Side-chain changes in a nanobody designed against a VapC family toxin

The target was a bacterial VapC family toxin from a type II toxin-antitoxin system, and the binder was a nanobody, numbered here sequentially along its chain. All structures and binding effects were predicted, not measured, and may be mistaken.

Target sequence: MRYLLDTHAFLWFITNDKRLSETAHRIIRDRNNEIFFSAASAWEISIKTALGRLSIEGDLEPFLVGQLVENGFLSLPVTVPHAARVFTLPDIHKDPFDRILVSQAGTENMPLITRDPMVRQYDIEAVW

Starting nanobody sequence: EVQLVESGGGLVQAGGSLRLSCVASGILTRLLSMAWYRQPPGNERDWVATIFRGLRDYADSVKGRFTVSRDNAKNTLYLQMNSLEPEDTATYYCWDNDAFIWGQGTLVTVSS

Modelled complex:
Amino acid sequence: MRYLLDTHAFLWFITNDKRLSETAHRIIRDRNNEIFFSAASAWEISIKTALGRLSIEGDLEPFLVGQLVENGFLSLPVTVPHAARVFTLPDIHKDPFDRILVSQAGTENMPLITRDPMVRQYDIEAVW
Amino acid sequence: EVQLVESGGGLVQAGGSLRLSCVASGILTRLLSMAWYRQPPGNERDWVATIFRGLRDYADSVKGRFTVSRDNAKNTLYLQMNSLEPEDTATYYCWDNDAFIWGQGTLVTVSS
């Protein structure tokens, strides 16, 4: 089955952080699943790094690409349909990164791996 | 067996600084993914910062004021805390994400 990571789920998985739920951890590690990492999450991480909220030793791009390879994650680009369909979402989140991930999950028919309970207010599947 | 021992806590005035240390000992002390948590009085433990290889991640409440670092030669994790506020008063714990163990904790009290 195909799943889309939110940005926190990605960061918590690669760091083996205890805040990642047991359910999310099992889903991500199951070799029968395809786990997607959005270009929008990479962009969000880039912004957080530039603002000093996240720090990376060395260059960010090699770090992220290395983590995708190491963990067998697939890249999900942001397409025009993904971006444009954000317009159709109800005004639940204000954060454009949360909104684009929801749009991608809905467009691609992928459950979103997220701890955020507000995601359940959209017409998409969320898992945690 | 891995053990974590925190030190460096104490009483400090608002605006002050403290540096916490967490010394890891044991056969499997690799310090790959380590974190700081804090437990304010009467509350649950809250995540503060994580260090994983070259990645350092911070809670919004401490970003720009706290810096996590490590010295692999000494098996020591550090938390540099600057511009301390009374809301930073808590017992601070280090956590090893790989060994699933806590340290004993070190108390930080920030007076106004």

In the starting model, the nanobody's CDR2 loop ran alongside the target's strand from Leu54 to Ile56 and reached helical residues including Ile14, Thr15, Phe63 and Glu70. CDR1 touched the target's Thr15, and CDR3 its Asn16. From the framework, Tyr37 and Trp102 joined Trp95 of CDR3 around the target's Lys18, Trp47 lay against the target's Arg19, and Asp60 formed a salt bridge with the target's Arg53. Every change below was made in the nanobody, on the best design so far.

1. The first candidate combined R56N in CDR2 with N97K in CDR3. Arg56 had lain against the target's Ser55, sharing a backbone hydrogen bond, and Asn97 had touched and hydrogen-bonded to the target's Asn16. Under these changes, predicted binding was far worse. The nanobody could not be placed reliably, and this candidate could not show which change was responsible.

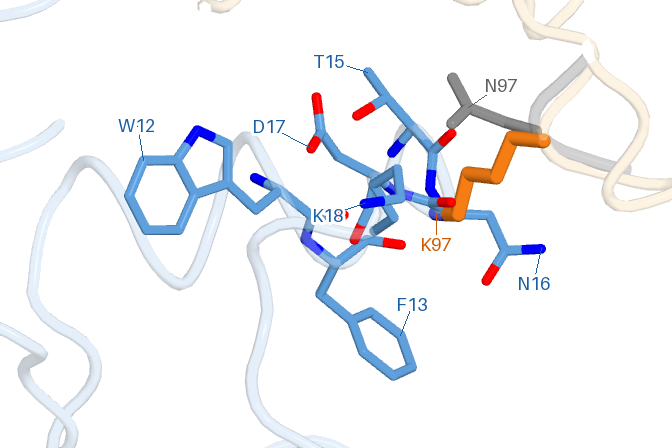
N97K laid onto the earlier pose near target Thr15, Asn16, Asp17 and Lys18, with the old side chain gray, the new one orange and the target blue, as in all close-ups. Throughout, dashed lines are the polar contacts of just the one model drawn; only those that persist from model to model count as bonds in the text.

2. D57N removed the charge from Asp57, a CDR2 residue resting against the target's Leu54. Benchmarked against the starting design, the variant ranked far lower for predicted binding. Its pose was uncertain. The Leu54 contact did not explain such sensitivity, although a negative charge may have suited the target's nearby Arg53.

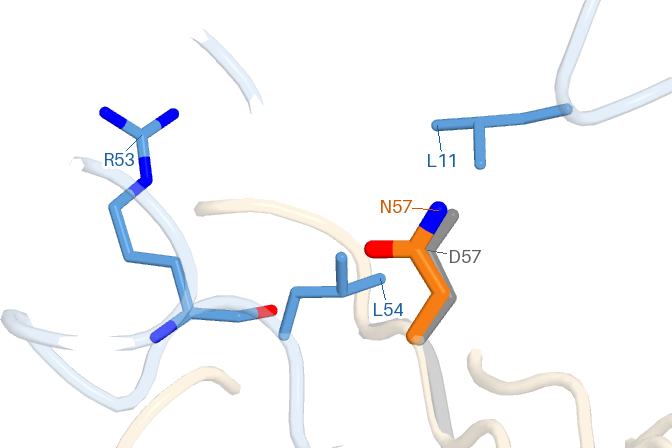
D57N laid onto the earlier pose, with target Leu11, Arg53 and Leu54.

3. L55Y replaced a CDR2 leucine nestled among the target's Leu54, Ile56 and Phe63. The change compromised predicted affinity, and no dependable pose emerged. This hydrophobic patch probably had little room for a larger ring, or no partner for its hydroxyl.

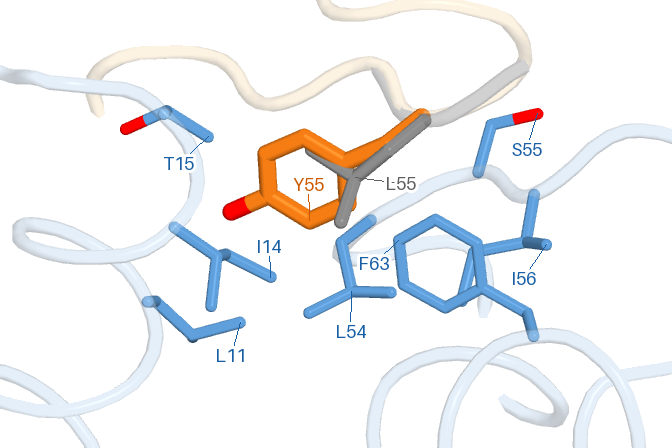
L55Y among target Leu54, Ile56, Phe63 and their neighbors.

4. N97K was next made alone, replacing the asparagine beside the target's Asn16. Under N97K, modelled binding was far worse, with no trustworthy placement. A long, positive side chain may have fitted poorly so near the target's Lys18. This change could account for the first candidate's result, leaving the effect of R56N unknown.

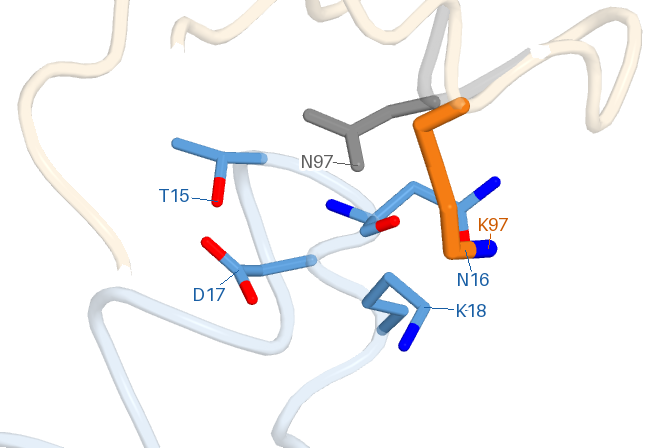
N97K laid onto the earlier pose, beside target Thr15 to Lys18.

5. L32I in CDR1 was paired with G54V in CDR2. Leu32 had made no lasting target contact, while Gly54 had shared a backbone hydrogen bond with the target's Glu57. Benchmarked against the starting design, the variant ranked higher for predicted binding. Ile32 stayed clear of the target, whereas Val54 kept the bond and added contact with the target's Glu57 and Phe63. The nanobody's Arg56 also reached that glutamate, and its Asn97 gained a hydrogen bond to the backbone of target Thr15. Valine plausibly filled a small gap, though neither change was tested alone. Both were carried forward.

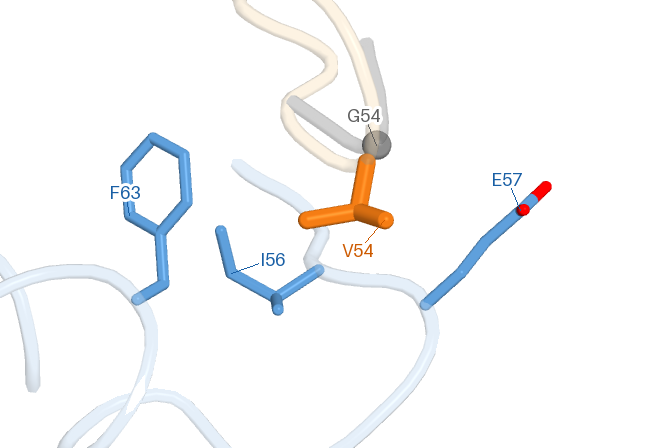
G54V with target Ile56, Glu57 and Phe63.

6. V54Y enlarged the new valine that touched the target's Glu57 and Phe63. The change severely compromised predicted affinity and left the pose unresolved. The space there seemed to admit a compact side chain but not an aromatic ring.

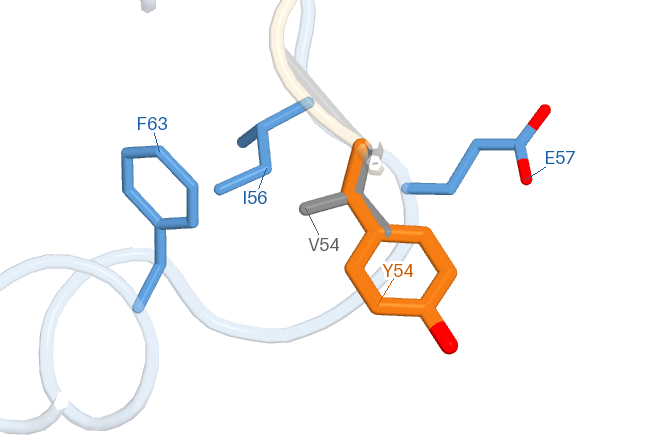
V54Y with target Ile56, Glu57 and Phe63.

7. F100K replaced a CDR3 phenylalanine that only grazed the target's Asn16. Under F100K, predicted binding was better. Lys100 made no persistent target contact, but the nanobody's Asp98 gained a hydrogen bond to Asn16. The benefit was probably indirect, perhaps from a resettling of CDR3 once an exposed hydrophobic ring was gone. The change was kept, joining L32I and G54V in the best design so far.

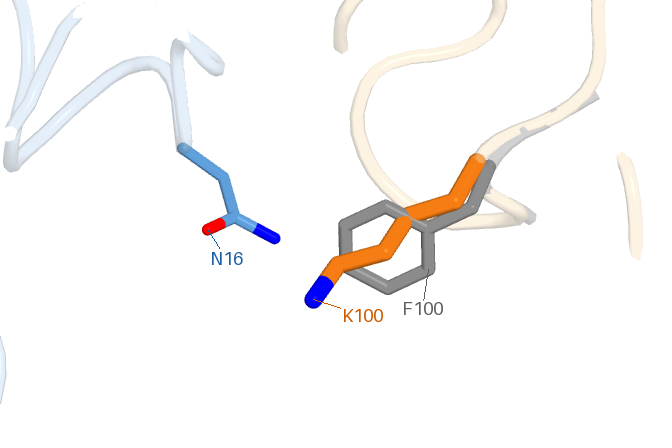
F100K near target Asn16.

8. T29G and R30D altered CDR1 residues that had no regular contact with the target. Benchmarked against the best design so far, the variant ranked about equally for predicted binding. The new residues also stayed off the target, which probably explained the tolerance of a charge reversal. Neither was retained.

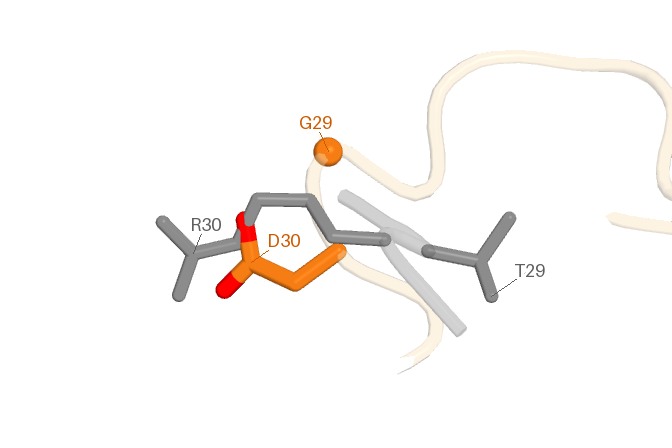
T29G and R30D, with the old binder laid onto the new pose and no target residue close enough to draw.

9. R56N was combined with N97Q. By this stage Arg56 formed a salt bridge with the target's Glu57 besides its backbone bond to Ser55, and Asn97 hydrogen-bonded to the target's Thr15 and Asn16. The pair sharply compromised predicted affinity. Asn56 kept the backbone bond and added another hydrogen bond to Ser55, but lost Glu57. Gln97 preserved its predecessor's bonds and also touched the target's Asp17, while the nanobody's Val54 reached target Ile56. The missing salt bridge was the likeliest cause, though the changes were not separated.

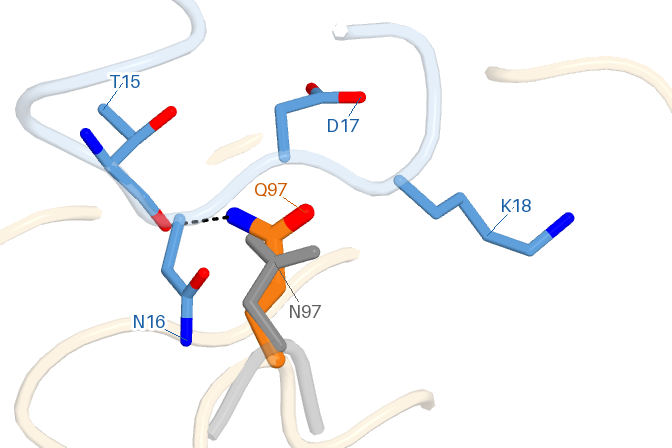
N97Q beside target Thr15 to Lys18.

10. R53G and Y58F were made together in CDR2. The nanobody's Arg53 had formed a salt bridge with the target's Glu70, and its Tyr58 a backbone hydrogen bond with the target's Arg53. Under these changes, computed binding was worse. Phe58 kept that bond and leaned against the same arginine, while Gly53 lost touch with the target. The lost charge pair probably mattered more than the lost hydroxyl, but neither was isolated.

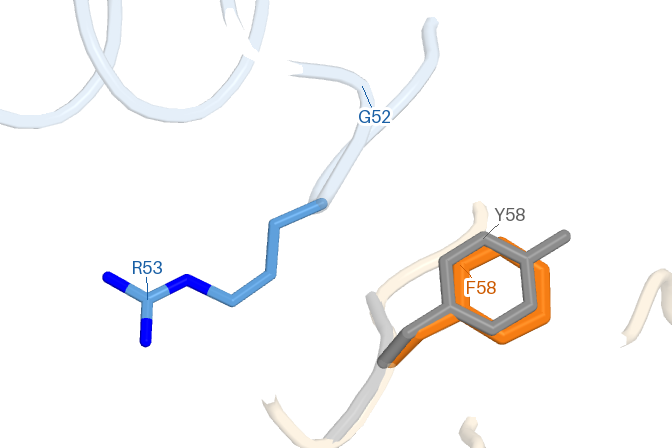
Y58F with target Gly52 and Arg53.

11. F52G accompanied R53T. Phe52, in CDR2, had sat against the target's Ile14, Thr15, Phe63 and Gln67, next to the arginine that paired with target Glu70. Benchmarked against the best design so far, the variant ranked far lower for predicted binding. No reliable arrangement was found. Removing both a hydrophobic anchor and a salt bridge probably left CDR2 with too little grip.

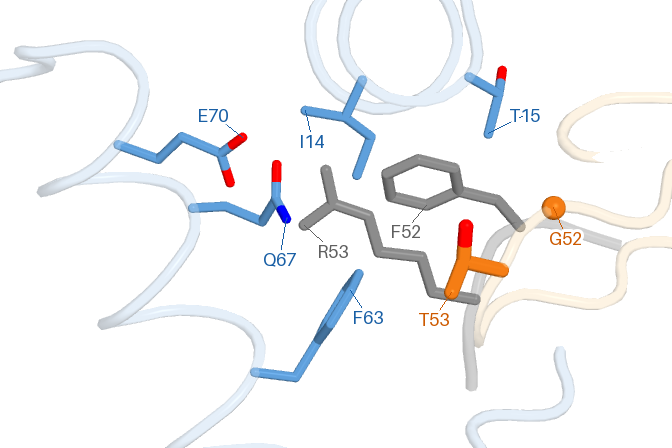
F52G and R53T with target Ile14, Thr15, Phe63, Gln67 and Glu70.

12. F52I and R56S replaced the same phenylalanine and the arginine paired with the target's Glu57. Together they greatly compromised predicted affinity, and the placement was doubtful. Isoleucine, though hydrophobic, lacks the ring's broad face, and serine cannot form a salt bridge. Either loss might have sufficed.

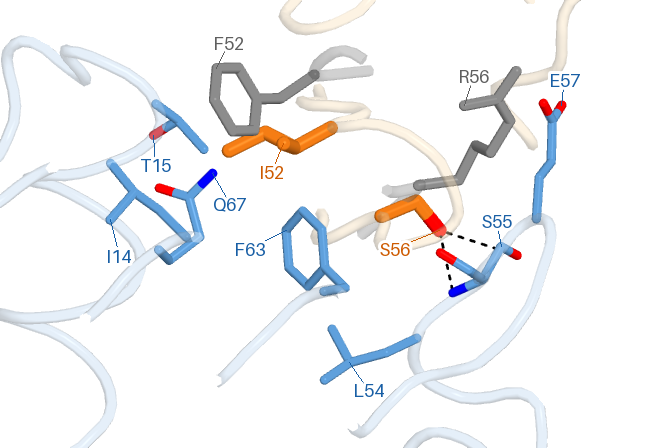
F52I and R56S with target residues including Ile14, Thr15, Glu57 and Phe63.

13. S33N changed the CDR1 serine that hydrogen-bonded to the backbone of the target's Thr15. Under S33N, predicted binding was far worse. Asn33 kept the bond and pressed against Thr15, but in CDR3 Asn97 lost its bond to that residue and Asp98 its bond to target Asn16. The larger side chain appeared to have disturbed the neighboring polar network.

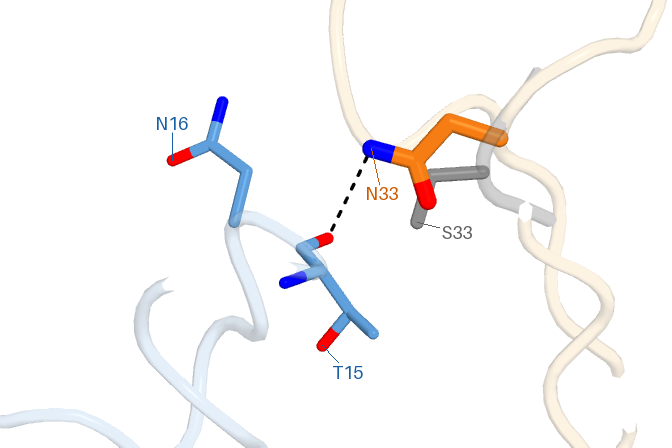
S33N with target Thr15 and Asn16.

14. T50R replaced a CDR2 threonine that lay against the target's Thr15. Benchmarked against the best design so far, the variant ranked far lower for modelled binding. Its position on the target could not be established. Arginine was probably too long for the site, and may have brought positive charge near the target's Arg19.

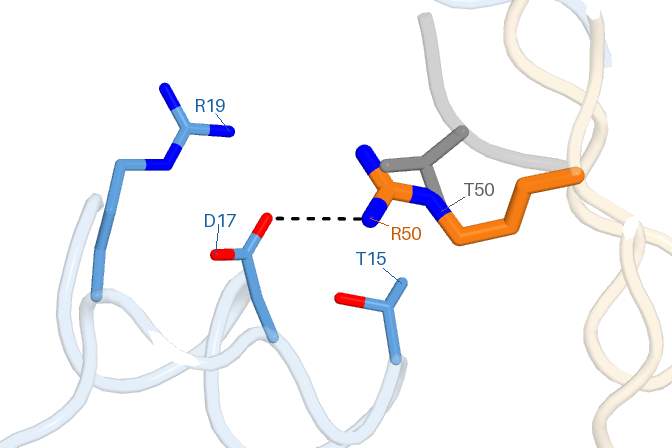
T50R with target Thr15, Asp17 and Arg19.

15. L28S exchanged a CDR1 leucine that had no sustained target contact. The change left predicted affinity about the same and was not adopted. Ser28 likewise stayed away from the target, suggesting again that this stretch contributed little.

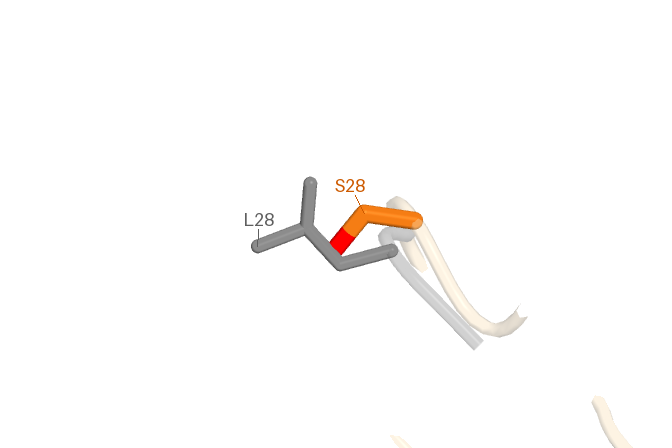
L28S, with no target residue close enough to draw.

16. R56L, made alone, replaced the arginine that bonded to the backbone of target Ser55 and paired with target Glu57. Under R56L, predicted binding was far worse. Leu56 kept the backbone bond and rested against Ser55, but no longer met Glu57. The backbone pairing therefore seemed insufficient without the long, charged side chain.

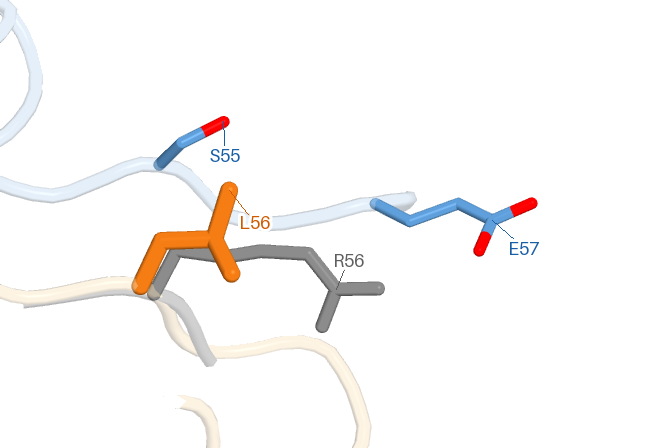
R56L with target Ser55 and Glu57.

17. F52Y was combined with R56L, altering the ring beside the target's Phe63 and Gln67 and the partner of its Glu57. Benchmarked against the best design so far, the variant ranked far lower for predicted binding. Tyr52 retained the ring's contacts and added a hydrogen bond to Gln67, and the nanobody's Lys63 reached the target's Leu51 and Gly52. Leu56 again lacked the salt bridge. Since R56L alone had cost heavily, tyrosine offered no rescue, but its own effect remained unknown.

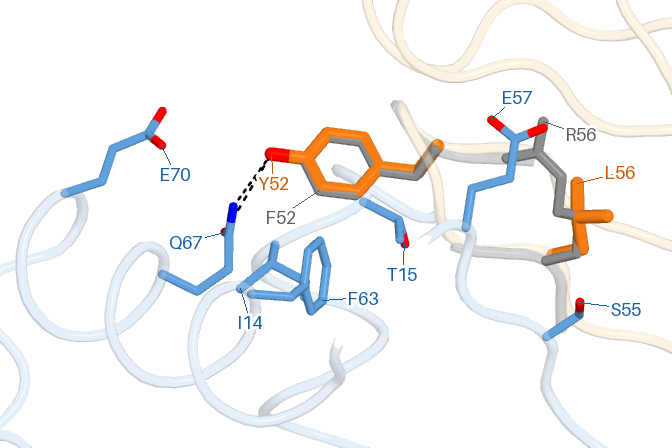
F52Y and R56L with target residues including Ser55, Glu57, Phe63 and Gln67.

18. F52H and R56N again replaced the phenylalanine against the target's helices and the arginine at its Glu57. The pair strongly compromised predicted affinity. His52 touched only target Thr15, and Asn56 bonded to target Ser55 without reaching Glu57. The nanobody's Arg53 lost its salt bridge, Tyr58 lost its backbone bond, and Thr50 traded target Thr15 for Asp17. Despite new contacts from its Leu55 and Asn97, CDR2 seemed to have slipped, an effect attributable to neither change alone.

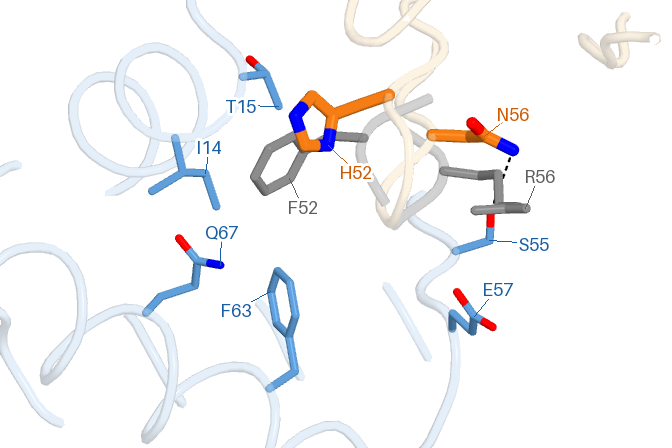
R56N and F52H with target residues including Thr15, Ser55, Glu57 and Phe63.

19. R53F replaced the nanobody arginine paired with the target's Glu70. Under R53F, predicted binding was far worse, and no credible pose was obtained. A hydrophobic ring made a poor partner for glutamate. Since the candidate carrying glycine here had suffered less, bulk may have added to the cost of losing the charge.

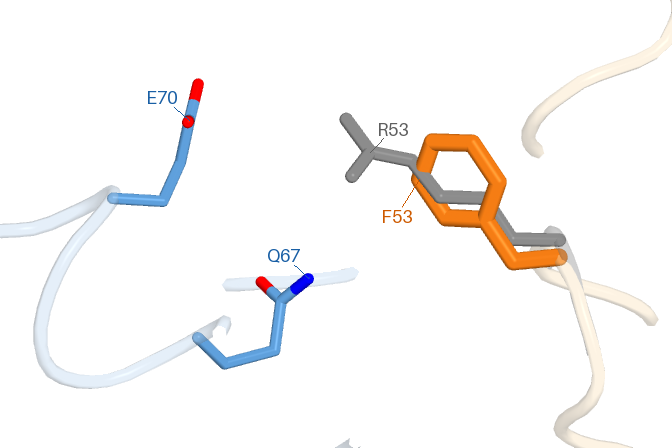
R53F with target Gln67 and Glu70.

The best design overall was candidate 7, carrying L32I, G54V and F100K. It ranked far above the starting design for predicted binding, and its interface was modelled with moderate confidence.

Final nanobody sequence: EVQLVESGGGLVQAGGSLRLSCVASGILTRLISMAWYRQPPGNERDWVATIFRVLRDYADSVKGRFTVSRDNAKNTLYLQMNSLEPEDTATYYCWDNDAKIWGQGTLVTVSS

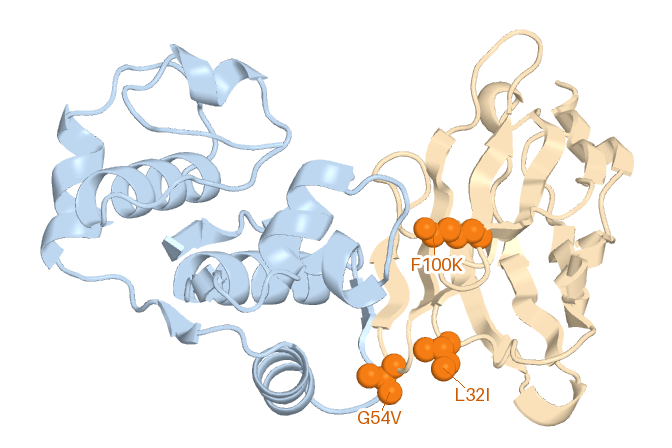
The final complex, with the target pale blue, the nanobody pale orange and side chains differing from the start as orange spheres.

The predictions favored a binder whose CDR2 paired with the backbone of the target's strand and covered the hydrophobic patch around its Phe63. That meant phenylalanine at nanobody position 52, leucine at 55 and a compact residue such as valine at 54, although 52 was only ever changed alongside another position. They also favored arginines at 53 and 56, facing the target's Glu70 and Glu57, and aspartate at 57.

Around the target's Thr15 and Asn16, the predictions favored small polar side chains: Ser33, Thr50 and Asn97, supported by Asp98. Lysine was preferred to phenylalanine at the peripheral position 100, while positions 28 to 30 tolerated the changes tried. The nanobody's contacts with target Lys18 and Arg19 persisted but were never tested directly. The changes to avoid were tyrosine at 54 or 55, larger side chains at 33 or 50, lysine at 97, and loss of charge at 53, 56 or 57, even where the replacement added a hydrogen bond.